Nanobody substitutions against a bacterial MmcQ-like protein

The nanobody in this series covered a mostly helical surface of a bacterial MmcQ-like protein, where aspartates and glutamates lay among leucines, tyrosines and other uncharged side chains.

The target sequence: MDFEMLKKYLFDLPESKLEFPFGTDTMVFKVMGKMFALISWQAEPLRLSLKCDPDLSVHLREVHEAITPGYHMSKIHWNTVIIDGSLEDELITEMIDHSYQSVVDLLPKRLKKQLEKNILKAEKAKQEWKTNPPIEM

The starting nanobody: EVQLVESGGGLVKPGGSLRLSCAASGFLVSIYKRAWFRQAPGKEREFVSKINRVGNIYYADSVKGRFTISRDNAKNSLYLQMNSLRAEDTAVYYCARVDPGEGGSRDIWGQGTLVTVSS

Co-folded model of the target and the binder:
Amino acid sequence: MDFEMLKKYLFDLPESKLEFPFGTDTMVFKVMGKMFALISWQAEPLRLSLKCDPDLSVHLREVHEAITPGYHMSKIHWNTVIIDGSLEDELITEMIDHSYQSVVDLLPKRLKKQLEKNILKAEKAKQEWKTNPPIEM
Amino acid sequence: EVQLVESGGGLVKPGGSLRLSCAASGFLVSIYKRAWFRQAPGKEREFVSKINRVGNIYYADSVKGRFTISRDNAKNSLYLQMNSLRAEDTAVYYCARVDPGEGGSRDIWGQGTLVTVSS
Repeated sequence: MDFEMLKKYLFDLPESKLEFPFGTDTMVFKVMGKMFALISWQAEPLRLSLKCDPDLSVHLREVHEAITPGYHMSKIHWNTVIIDGSLEDELITEMIDHSYQSVVDLLPKRLKKQLEKNILKAEKAKQEWKTNPPIEM
Repeated sequence: EVQLVESGGGLVKPGGSLRLSCAASGFLVSIYKRAWFRQAPGKEREFVSKINRVGNIYYADSVKGRFTISRDNAKNSLYLQMNSLRAEDTAVYYCARVDPGEGGSRDIWGQGTLVTVSS
């Protein structure tokens, strides 16, 4: 997985917003104002910080050297993933999805409902256009 | 209040087909990995198929080539098309929202739908 693939994957998550609250060296991806991913894009290899269930974090760190405790973040809830080629792309994307899901699950009920409504509306609009083309009269 | 509701189970003869549906509410199927599991009487629950957020699909070896998982994000729904059914496919089928890895205590399950394959 390279930087452009990683950036695209994070950016394509629903309502994902890219910000630089800590300066230009750290890309921060947020959903409804809450961080779910950080990229230290100047690091070589790339470093990706993700929120993770504490028990899952312990297991992942034991199996994978490239998964380390969060840097400058809660070491209980955040992992730093080193993108050095040792991890399968599927694992990296599952960890991204897990972080996003964990953040969304903790949103206030109103924001969670708004996010769900916006996504379903967009999906219905795409489907309706494909199934109900204009009829020439 | 997260809910998963399975439907489409029933009695079918060997070699027949069924299509299972799973309707989701309270969460977005487009952002969560979802899976089908099944449990035969007296056996442990086993993996059948999963589809991740970007659409990558996985099957248990016992169902490859016979079962097809799909989803409809606009309808917030997951499907399992089951063809060439065998007696061994008799089970209660569950739709689930599954965490990374093996799944676990934080998985969300539906009530299940019974599939019986019998002469």

The structures were predicted and every binding outcome was inferred from them, with nothing measured. Each mutant was compared with the parent sequence, meaning the best design up to that point. Numbering runs sequentially along each chain and follows no antibody scheme.

R53W replaced the binder's Arg53, in CDR2, which formed a salt bridge with target Asp97, hydrogen-bonded to Tyr9 and lay against Leu13. The mutant was a poorer predicted binder. Tryptophan could not be placed reliably, but a rigid, neutral ring was probably a bad exchange for a flexible cation beside an aspartate.

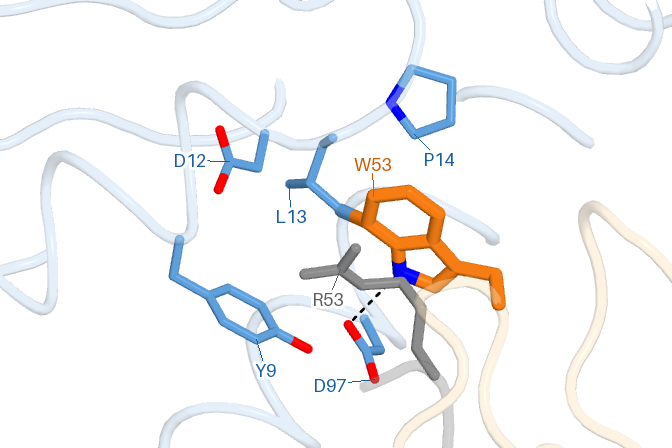
R53W near target Tyr9, Leu13 and Asp97, with the old side chain in gray, the new one in orange and target residues in blue. These views use one predicted model apiece and draw its polar contacts as dashes; the text counts only contacts that most of the models share.

R106E reversed the charge of the binder's Arg106, a CDR3 residue paired with target Asp53. The calculation disfavored it. The new geometry was uncertain, though repulsion between glutamate and the target's nearby carboxylates was a plausible cause.

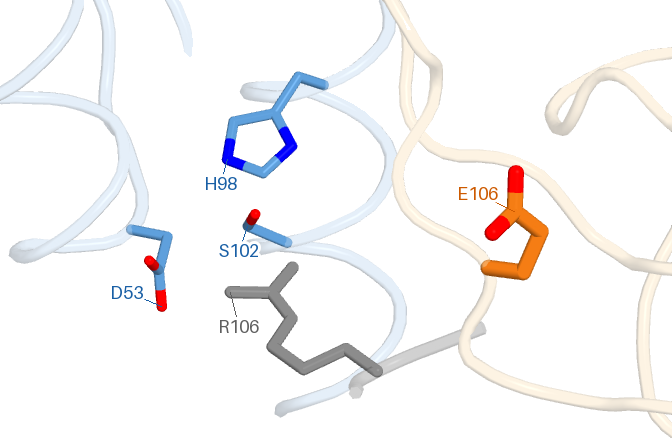
R106E laid onto the parent's pose, near target Asp53, His98 and Ser102.

Also in CDR3, P100K changed a proline that rested against target Leu56, Glu94 and His98. This mutant was disfavored, and no dependable arrangement emerged for the lysine. Although Glu94 offered an opposite charge, the partly nonpolar site may have been a costly place to bury an ammonium group.

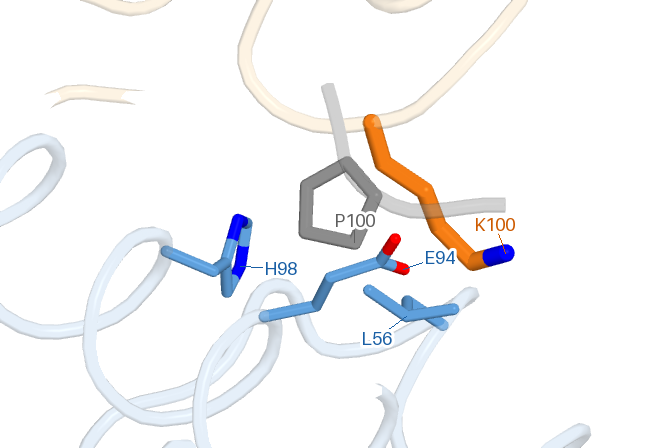
P100K beside target Leu56, Glu94 and His98.

Y58K exchanged a CDR2 tyrosine that only grazed target Glu90. The result was a better predicted binder, which became the parent sequence. Lys58 formed a salt bridge with Glu90, and turning a marginal contact into a charge pair probably explained the gain. Elsewhere, binder Ser30 gained a hydrogen bond to target Glu123, while packing against target Tyr9 was lost.

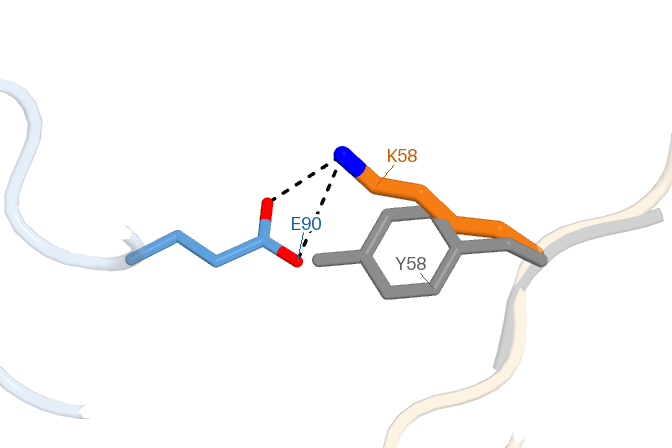
Y58K beside target Glu90.

R97S shortened the binder's Arg97, in CDR3, which in this parent formed a salt bridge with target Asp105. The mutant came out as a poorer predicted binder. Its contacts could not be assigned with confidence, but serine presumably lacked the reach and charge to serve there.

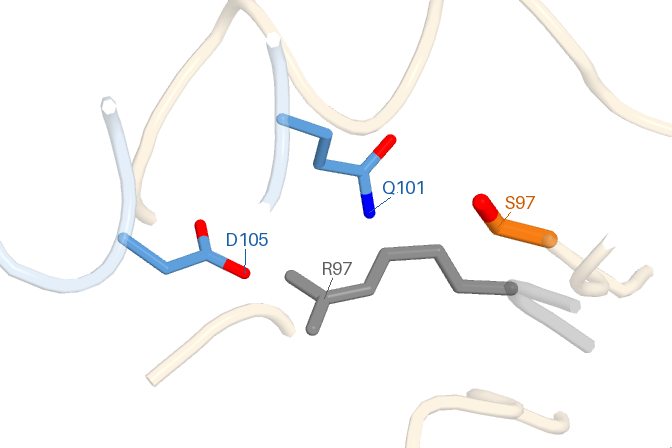
R97S near target Gln101 and Asp105.

R106H altered binder Arg106, which now lay against target Asp53, hydrogen-bonded to Ser102 and paired with Asp105. The calculation had no real preference, so arginine stayed. Histidine hydrogen-bonded to target Asp53 and touched Asp55, while the nanobody shifted and lost hydrogen bonds from CDR1. The new contacts may have offset those losses, with histidine avoiding the repulsion expected of glutamate.

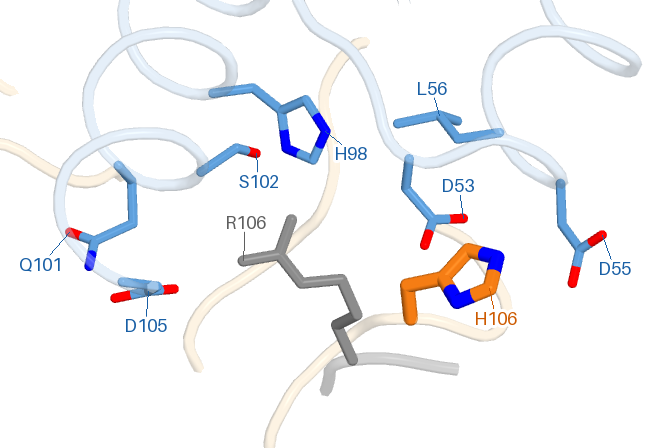
R106H among target Asp53, Asp55, Ser102 and Asp105.

In CDR1, Y32Q replaced a tyrosine that leaned on target Gln101 and hydrogen-bonded to Asp105. Predicted binding was about the same, and the parent sequence was kept. Glutamine touched and hydrogen-bonded to Gln101. The backbone of binder Ile31 lost its own bond to that residue, but binder Phe27 gained packing against target Val104 and Glu116, perhaps in compensation.

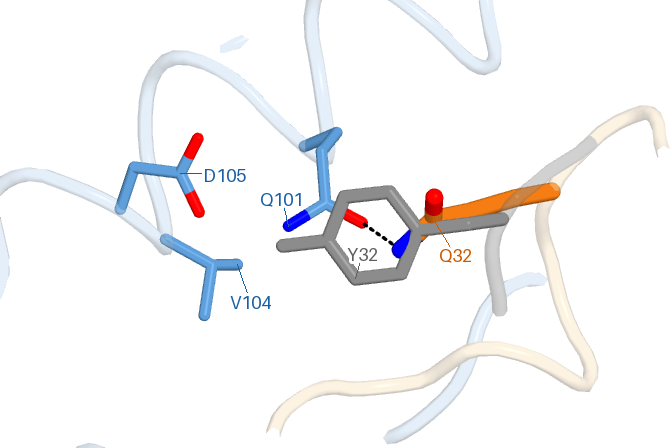
Y32Q near target Gln101, Val104 and Asp105.

P100L put leucine in place of the CDR3 proline that contacted target Leu56, Glu94 and His98. The calculation strongly favored this mutant, and it was carried forward. Leu100 kept those neighbors and also reached target Met95, while binder Asp99 gained a hydrogen bond to target His98. Taken with the lysine result, this suggested a site that rewarded extra reach when the side chain was hydrophobic.

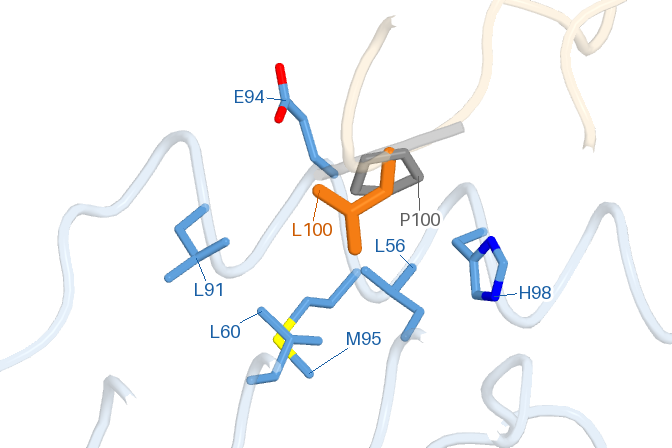
P100L among target Leu56, Leu60, Leu91, Glu94, Met95 and His98.

I31V trimmed one carbon from the binder's Ile31, which nestled against target Tyr100, Gln101 and Val104 and bonded to Gln101 through its backbone. It was a far poorer predicted binder. Valine retained only the backbone bond and the Tyr100 contact, and binder Arg53 lost its packing against target Asp97. A looser fit was the likely cause, though the penalty was large for so small a change.

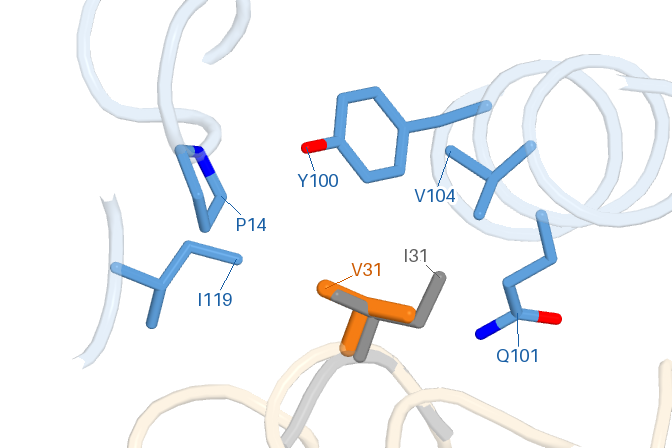
I31V near target Tyr100, Gln101 and Val104.

K33E reversed the charge of a CDR1 lysine that formed a salt bridge with target Glu94. The mutant was neither favored nor disfavored, and lysine was retained. Glu33 made no persistent contact with the target. The original pair apparently contributed little, as can happen when water competes for charged groups.

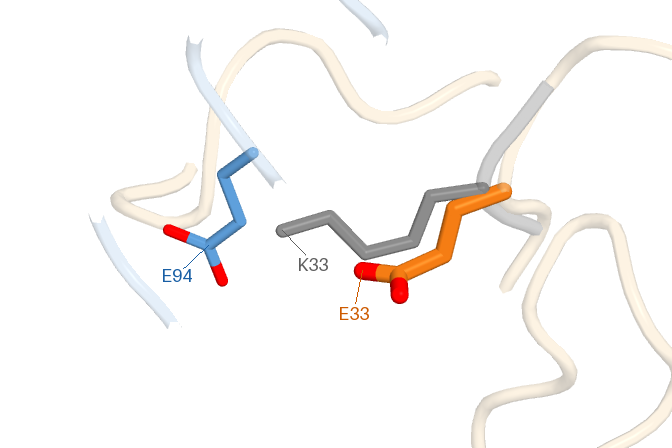
K33E beside target Glu94.

Y32T placed a short, branched residue where binder Tyr32 touched target Gln101 and hydrogen-bonded to Asp105. The calculation disfavored the substitution. Threonine only brushed Gln101, and neighboring binder Ile31 traded target Tyr100 and its backbone bond to Gln101 for contacts with Pro14 and Ile119. Threonine was probably too short to hold this part of CDR1 in place.

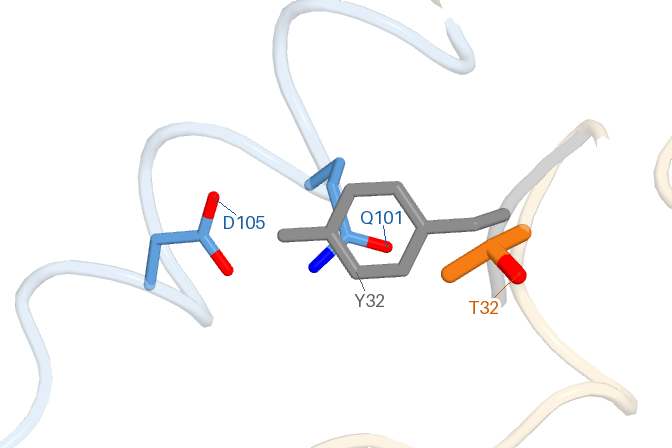
Y32T near target Gln101 and Asp105.

R97G removed the side chain of binder Arg97, which in the current parent made only glancing contact with target Asp105. This gave a much poorer predicted binder. Glycine had no lasting target contact, the nanobody shifted, and binder Ile31 lost its hold on target Val104 and its backbone bond to Gln101. Since serine was also disfavored, arginine may have supported the loop's shape as well as supplying charge.

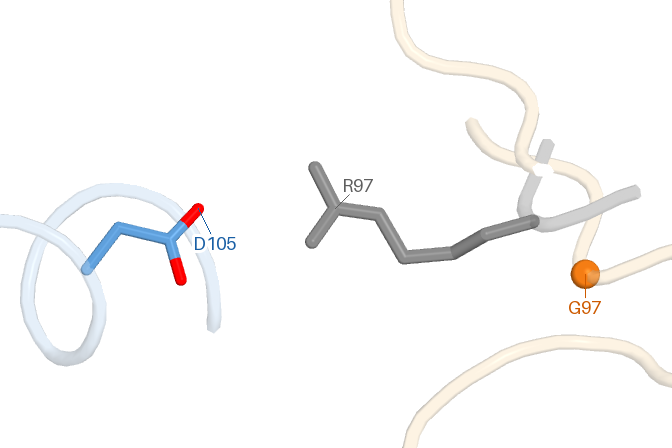
R97G near target Asp105.

K58H changed the CDR2 lysine paired with target Glu90. The mutant was about level with the parent sequence in the calculation and was not adopted. Histidine hydrogen-bonded to Glu90, suggesting that a direct polar contact could do the job without a full salt bridge.

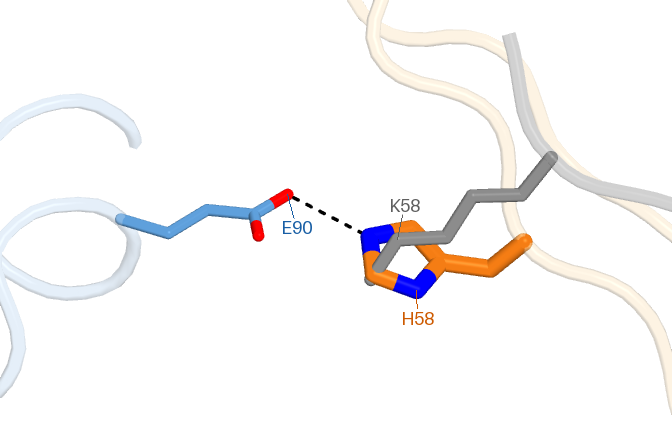
K58H beside target Glu90.

Y32Q was then made in the parent carrying Leu100, where binder Tyr32 still touched target Gln101 and bonded to Asp105. Here it was strongly disfavored. Glutamine again hydrogen-bonded to Gln101, and binder Ile31 again lost its backbone bond. This time Ile31 also lost packing against target Gln101 and Val104, and binder Phe27 gained nothing. Those differences may explain why a substitution tolerated in one background was costly in another.

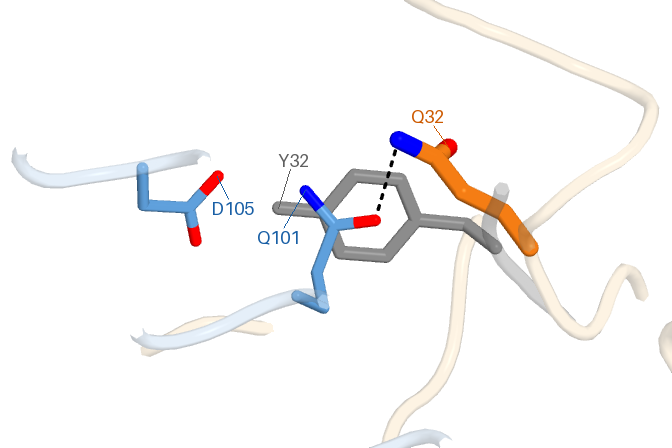
Y32Q near target Gln101 and Asp105.

R34M replaced a CDR1 arginine that had no consistent contact with the target. The calculation favored it, making this the new parent sequence. Methionine made no consistent contact either. Binder Leu28, Tyr32 and Asp99 gained packing against target Leu120, Asp105 and His98, respectively, while binder Leu28 and Ile31 gave up other contacts. An indirect effect on the loops was possible, but the contacts did not clearly explain the result.

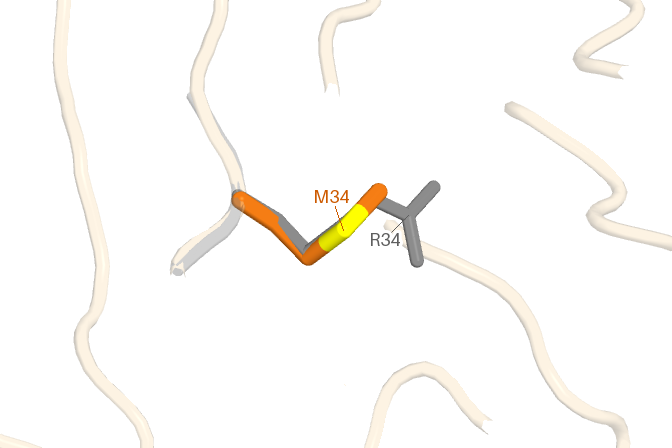
R34M, with no target residue close enough to be drawn.

G101S added a small side chain to a CDR3 glycine that skimmed target Leu56. Predicted binding hardly changed, so glycine remained. Serine likewise only skimmed Leu56, and binder Arg106 moved its salt bridge from target Asp105 to Asp53, apparently an even trade.

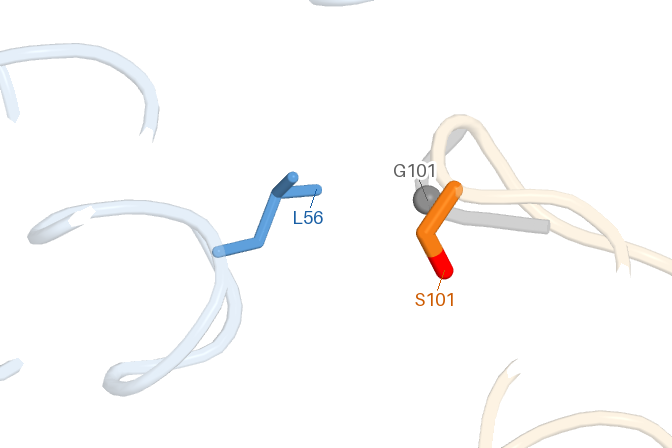
G101S near target Leu56.

V54H enlarged a CDR2 valine that lightly touched target Tyr9. The mutant was a poorer predicted binder. Histidine lay against Tyr9 and hydrogen-bonded to it, but binder Lys58 lost its salt bridge with target Glu90, and binder Arg106 switched from target Asp105 to Asp53. The loss at Glu90 may have outweighed both the local gain and a new backbone bond from binder Gly26 to target Lys112.

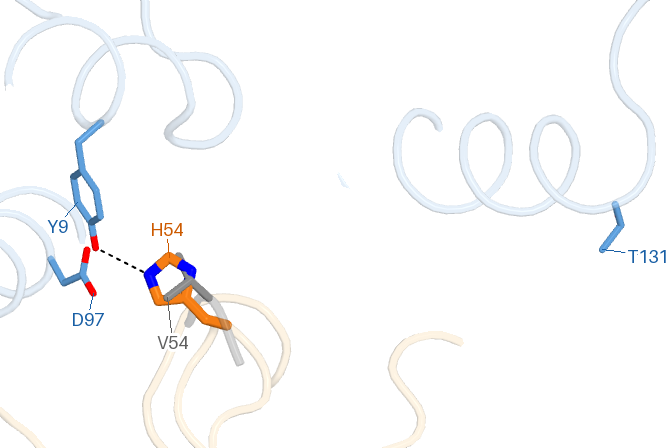
V54H near target Tyr9, Asp97 and Thr131.

The best design overall carried R34M+Y58K+P100L. It was a far better predicted binder than the starting nanobody, and its interface was modelled with confidence.

The final sequence: EVQLVESGGGLVKPGGSLRLSCAASGFLVSIYKMAWFRQAPGKEREFVSKINRVGNIKYADSVKGRFTISRDNAKNSLYLQMNSLRAEDTAVYYCARVDLGEGGSRDIWGQGTLVTVSS

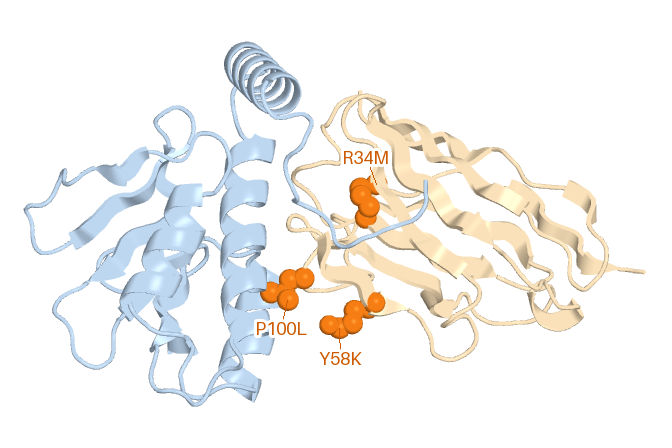
The final complex, with the target in pale blue, the binder in pale orange and the side chains of R34M+Y58K+P100L as orange spheres.

For this target, the predictions favored hydrophobic packing combined with partners for the acidic residues. The clearest gain came from leucine at binder position 100, against target Leu56, Glu94 and Met95. Around it, they favored arginine at binder position 53 for target Asp97 and at binder position 97 near target Asp105. Lysine or histidine served at binder position 58, facing target Glu90, and arginine or histidine at binder position 106, near target Asp53. In CDR1, the preferred residues were Ile31 and Tyr32, around target Gln101 and Asp105, with methionine over arginine at position 34. Binder positions 33 and 101 each tolerated the one alternative tried.

The changes to avoid in the binder, by the same predictions, were lysine at 100, glutamate at 106, tryptophan at 53, histidine at 54, and smaller side chains at 31, 97 and, once Leu100 was present, 32.